The target is the D11 protein: MGNETASVFPALVQEVLSGDDLVLLVDLGVDGLHKRVRVRLKDVDAPNAIRQGSDTEAGKLRDRVANLCNHSKVTATVVKKTAHAWVVILNLETSDGQNIDLNEMLKSEGYVYRGLRNE

The starting binder is a 90-residue minibinder: FLRKRKWGGEPIVEFDVPDYVIASMSYDEQLAFAKELSKDLHKMMGLKKRFAARVLKASFGDAVEVDKNGNLYLNGVFLFNVNDDSPFDQ

Computed backbone of the complex, before any changes:
């Protein structure tokens, strides 16, 4: 019975590194205390914008994700914690009240993680 | 490891020690770090032990355990009781 229950946190997006690789300030619910944490989007595989650069598909995706996050109220659902990153699902609530599952949006655009991509 | 800052005009406190740094510490180093973090949370934010326990659980995961009497342990070593109102050790 070692299953962990997923945890849900309001979050601020400090930086978007690639379409699936972000730095969050996760609100721990203790008088404004936030934990700075690197996250990866569950089941998403976006091209590496740091390696490929700003004027590439990867860089343009990173910038689009950053713009969406900056205009949204962000909630992170933590699926798994690893030493280097938390694996999350991000909900973006836009100013007009629409909710976007960022993970599903990116997967619908073809950015799907398959687990064995170099088969 | 605690830093006051503003975000959109709102005051926040940032805890910015990466999980991989904590994971690379020995048990003795983790114990010393947890004690210092708990003192800084109290000094900087006025947090009582029960709230410091929440921060420690978020930082250390399953290495932190709280028993039914409120005793908090890190890797099996007692740190404090979460219901205790006394000051943290110096």
């Amino acid at each position: 019975m070692g299953n962990e229950t997923a945890s849900v946190f309001p979050a601020l997006v400090q930086e978007v590194l690639s379409g699936d690789d972000l730095v969050l300030l996760v609100d721990l619910g203790v008088d404004g205390l936030h934990k700075r944490v690197r996250v990866r989007l569950k089941d998403v595989d976006a091209p590496n914008a740091i390696r490929q650069g700003s004027d590439t598909e990867a860089g343009k995706l990173r910038d689009r994700v950053a713009n969406l996050c900056n205009h949204s109220k962000v909630t992170a659902t933590v699926v798994k914690k690893t030493a280097h990153a938390w694996v999350v699902i991000l909900n973006l609530e836009t100013s007009d009240g629409q909710n976007i599952d960022l993970n599903e949006m990116l997967k619908s655009e073809g950015y799907v993680y398959r687990g064995l991509r170099n088969e | 490891f605690l830093r006051k800052r503003k975000w959109g005009g709102e005051p926040i406190v940032e805890f910015d020690v990466p999980d991989y740094v904590i994971a690379s510490m020995s048990y003795d180093e983790q114990l010393a770090f947890a004690k210092e973090l708990s003192k800084d949370l109290h000094k900087m934010m006025g947090l009582k032990k029960r709230f410091a326990a929440r921060v420690l659980k978020a930082s250390f995961g399953d290495a932190v355990e709280v028993d039914k009497n409120g005793n908090l342990y890190l890797n099996g070593v007692f740190l404090f009781n979460v219901n205790d109102d006394s000051p943290f050790d110096q």

The site on D11 includes a loop from L28 to L33 and the strand that follows, H34, K35 and R36. Nearby lie strand residues such as F9, L25 and W86, and a second loop bearing A83 and H84. The starting binder cannot be placed on the target with confidence. All structures and binding outcomes here are computed predictions, and none has been measured.

The first variant makes E14I in the binder's second strand, and predicted affinity rises. The complex now has a defined pose, with I14 against target L25. A leucine surface probably suits a hydrocarbon side chain better than a carboxylate. This variant becomes the reference, the best design so far, on which new edits are made and judged.

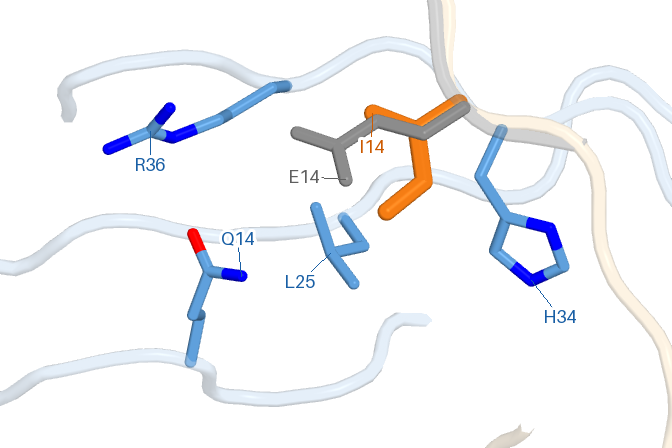
E14I near target Q14, L25, H34 and R36, with the old side chain gray, the new one orange and target residues blue. Here and below, any dashes link polar atoms that lie close in one sampled model; some don't hold up in repeat predictions, and the text doesn't count them.

I14W, at the same position, ranks far lower. Where isoleucine met target L25, tryptophan leaves no reliable pose, suggesting that the indole is too large for the space. I14 stays.

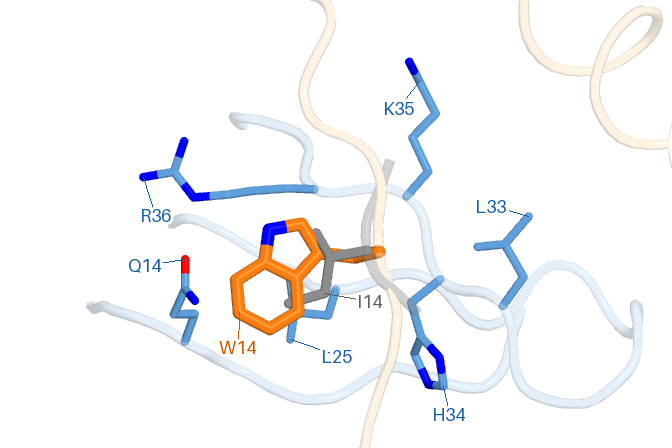
I14W among target Q14, L25 and L33 to R36.

Y20W, in the binder's first helix, leaves the ranking about level. The backbone hydrogen bond to target A83 survives, while the tyrosine's packing against A83 and H84 goes. That packing seems to contribute little, and the reference keeps Y20.

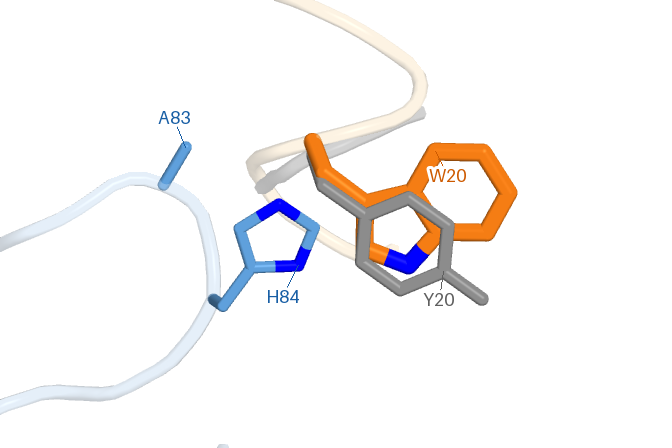
Y20W beside target A83 and H84.

With E36R in the second helix, predicted affinity is essentially unchanged. Neither side chain has a lasting contact with the target, which may be why reversing the charge is tolerated. The edit is set aside.

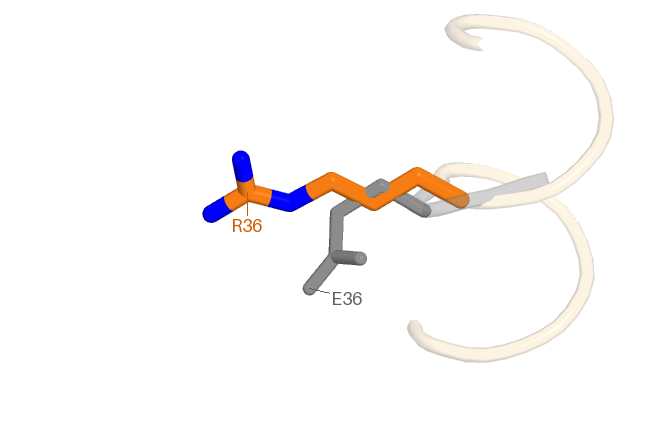
E36R, with no target residue near enough to draw.

V66F, in the third strand, has a neutral predicted effect. Valine and phenylalanine alike fail to engage D11 steadily, and V66 is retained.

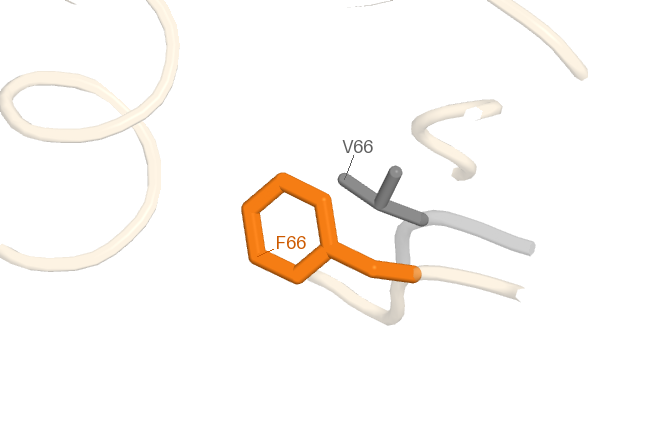
V66F, with no target residue within drawing range.

Pairing L2G in the first strand with M45R in the second helix brings a large predicted loss. Binder L2 only grazes target L33, whereas M45 rests on D31 and L33; after the edits, the pose is uncertain. Arginine may sit poorly against the leucine, or glycine may loosen the strand, but the two effects cannot be separated. Neither edit is kept.

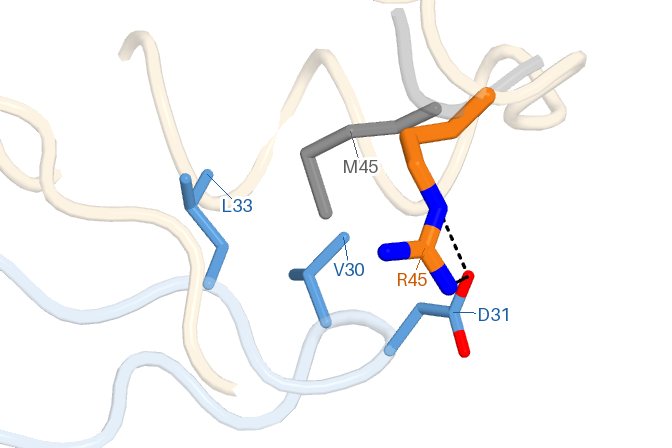
M45R near target V30, D31 and L33.

The I12V variant, edited in the second strand, is predicted to bind worse. Isoleucine lies against target H34, and with valine the binder has no dependable placement. Being one carbon shorter, valine may not reach the ring, so I12 remains.

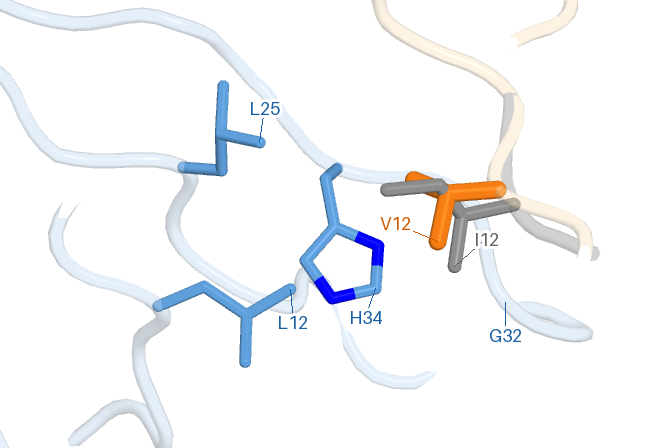
I12V with target L12, L25, G32 and H34.

When I14F is combined with D16E in the adjoining loop, predicted affinity falls sharply. The reference sets I14 against target L25 and gives D16 a salt bridge to target R36, but this variant has no trustworthy pose and is dropped. Crowding by an aromatic ring would agree with I14W, although the longer acid could also contribute.

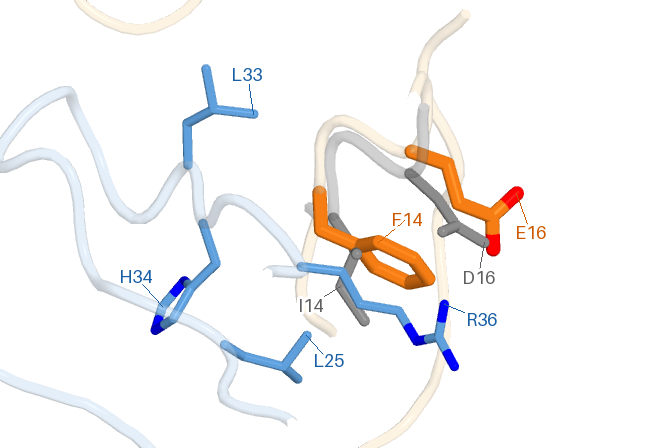
I14F and D16E near target L25, L33, H34 and R36.

F15L in the second strand and A58H in the third helix together give a predicted gain. L15 keeps the backbone hydrogen bonds to target H34 and R36 but gives up the phenylalanine's contact with K35, and binder V13 loses a backbone bond to target G32. Histidine retains the alanine's contact with target L28 and also reaches F9. That wider coverage may outweigh the losses, though neither edit is tested alone. Both enter the reference.

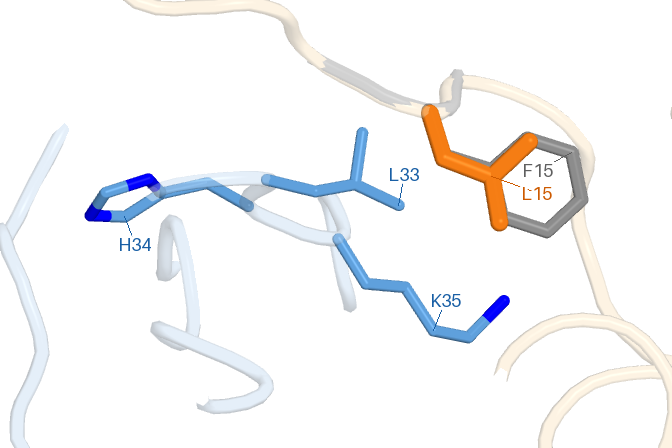
F15L alongside target L33, H34 and K35.

The predicted effect of R54L, in the third helix, is strongly negative. Arginine hydrogen-bonds to the backbone of target G29 and leans on V30; with leucine, the binder's position becomes unclear. A leucine side chain cannot donate that bond, which may help anchor the helix on the loop. R54 is kept.

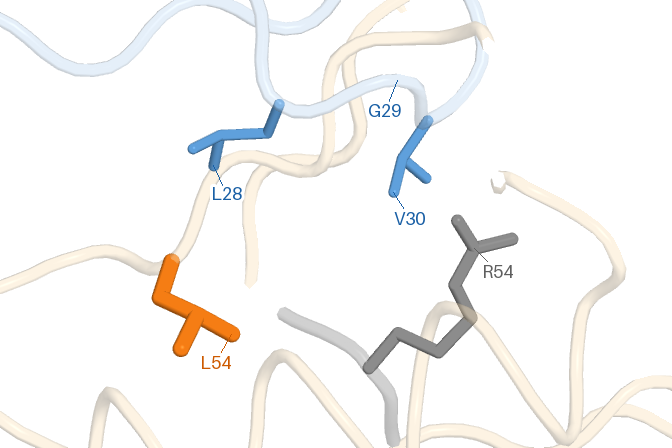
R54L, laid onto the earlier design's pose, near target L28, G29 and V30.

D19W, in the first helix, ranks lower. Aspartate forms a salt bridge with target K35, hydrogen-bonds to W86 and touches A83. Tryptophan preserves only the A83 contact, and the return of the backbone bond between binder V13 and target G32 apparently does not compensate. D19 stays.

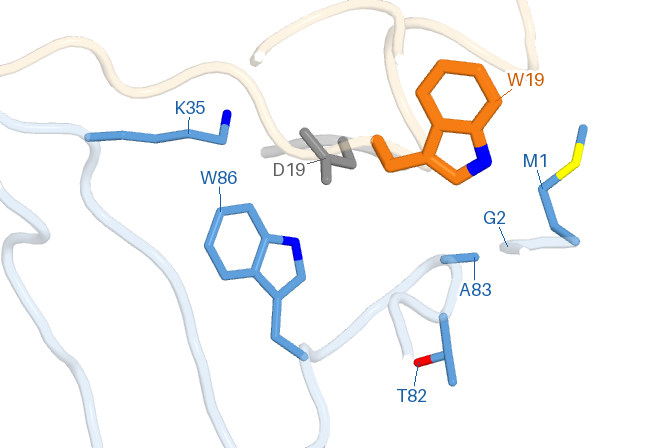
D19W among target K35, T82, A83 and W86.

With F51K in the third helix, predicted affinity rises sharply. Phenylalanine touches only target V30, while lysine keeps that contact, extends along D31 and forms a salt bridge with it. Lysine seems well matched to this stretch of loop, offering methylene groups to the valine and a positive tip to the acid. Although binder L47 loses contact with target V30, this is the new reference.

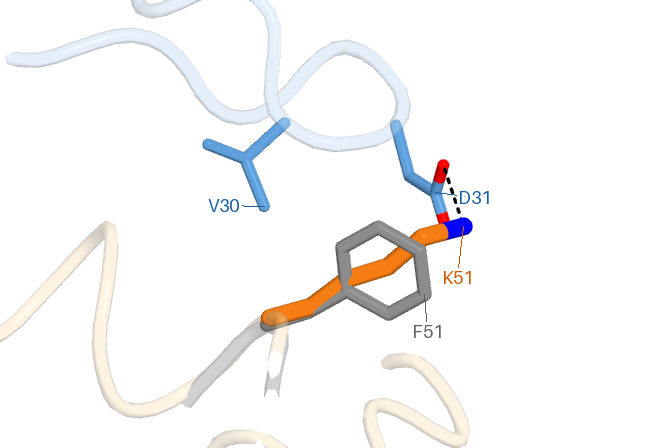
F51K beside target V30 and D31.

L2R, in the first strand, is predicted to bind worse and is not carried forward. The faint contact with target L33 disappears, and binder L47 regains target V30. These small shifts do not clearly explain the result.

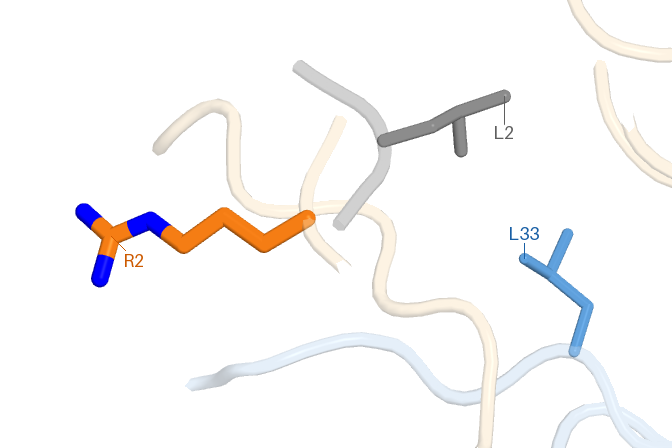
L2R near target L33.

Combining D19T with M45I produces a predicted loss. Threonine still meets target A83 but lacks the links to K35 and W86, while isoleucine holds target L33 and lets go of D31. Binder L47 again touches target V30. Either edit could be responsible, and both are discarded.

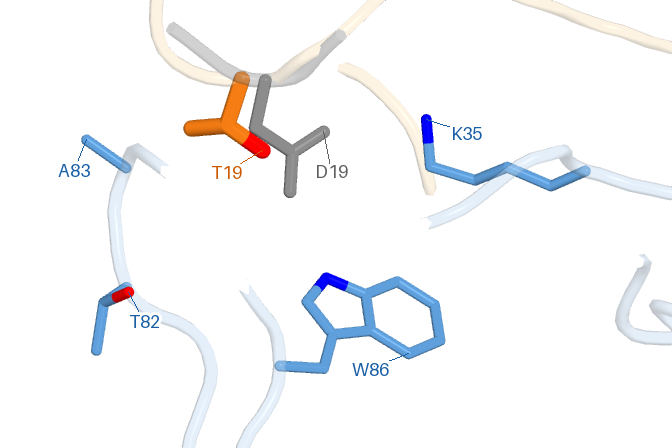
D19T with target K35, T82, A83 and W86.

A variant carrying V13L in the second strand, plus D19E and Y20F, ranks lower. Binder L13 keeps the valine's contacts with target L33 and H34. E19 preserves the salt bridge to target K35 and the hydrogen bond to W86, even adding packing against that ring, while F20 loses target H84. Since Y20W shed H84 without penalty, the contacts offer no clear explanation; perhaps the longer glutamate fits with some strain. The reference stands.

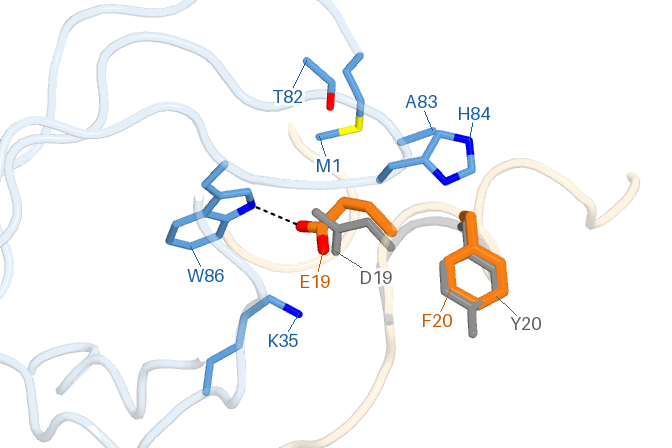
D19E and Y20F near target K35, A83, H84 and W86.

Together, I14T, the loop edit V17M and D19K have a strongly negative predicted effect. T14 touches target L25 and now H34, which binder I12 loses, and M17 keeps the backbone hydrogen bond to target K35. K19 forfeits the links to K35 and W86, and binder R5 comes close to the like-charged target R36. Repulsion at this basic patch is a plausible cause, though no single edit can be blamed. None is retained.

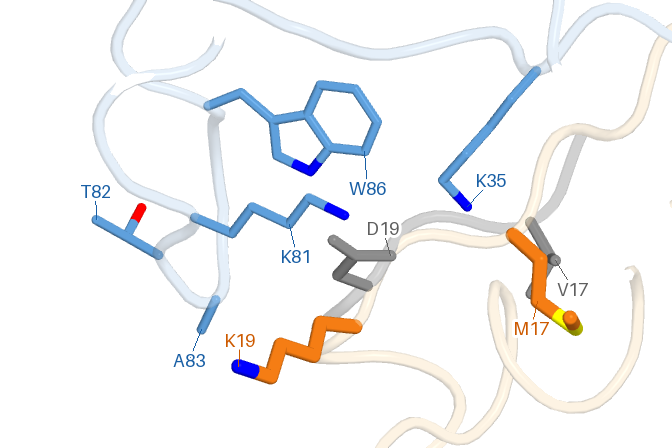
D19K and V17M among target K35, K81, T82, A83 and W86.

With A23L, E36R and S59L, one in each of the three helices, the binder is predicted to bind better. None of the old side chains has a steady target contact. Now L23 reaches target A83 and L59 lies along K35, while binder R36 still finds no partner. Binder L41 also meets target L33, and H58 gains a hydrogen bond to the backbone of target L28. Because E36R alone was neutral on an earlier reference, the leucines are the likelier contributors, though their shares are unknown. All three edits are kept.

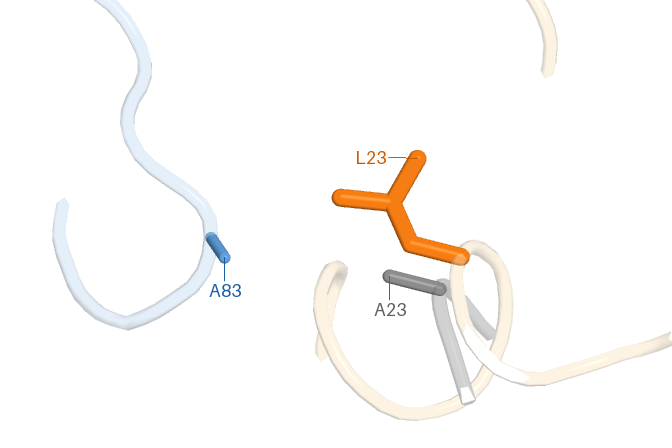
A23L next to target A83.

That variant is the best overall and ranks far higher than the start, with a confidently predicted interface. It carries E14I, F15L, A23L, E36R, F51K, A58H and S59L: FLRKRKWGGEPIVILDVPDYVILSMSYDEQLAFAKRLSKDLHKMMGLKKRKAARVLKHLFGDAVEVDKNGNLYLNGVFLFNVNDDSPFDQ

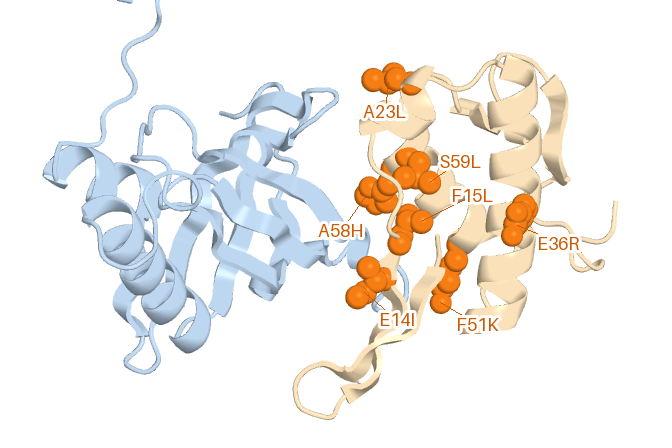
The final complex, with the target pale blue, the binder pale orange and side chains that differ from the start as orange spheres.

The predictions favor a binder whose second strand pairs with the target's H34 to R36 strand through the backbones of positions 13 and 15. Along it, they prefer isoleucine at 12 and a medium-sized aliphatic side chain, again isoleucine, at 14 against target L25. Binder W7, never varied, covers the neighboring target L12, V13, Q14 and L25. Short acids suit the basic patch, with D16 facing target R36 and D19 joining K35 and W86.

At the target's L28 to L33 loop, the models favor long basic side chains that both pack and make polar bonds: K51 for V30 and D31, and R54 for V30 and the G29 backbone. Nonpolar binder residues V13, L41, M45 and V55 surround target L33. H58, L23 and L59 extend the interface, although each is supported only in combination with other edits.

The predictions argue against aromatic bulk at binder position 14, shortening I12, putting arginine at 2 and trading R54 for leucine. Every variant that replaces D19 or M45 also ranks lower, though most carry other edits too. Single edits at binder positions 36 and 66, which make no lasting contact with D11, bring no predicted benefit.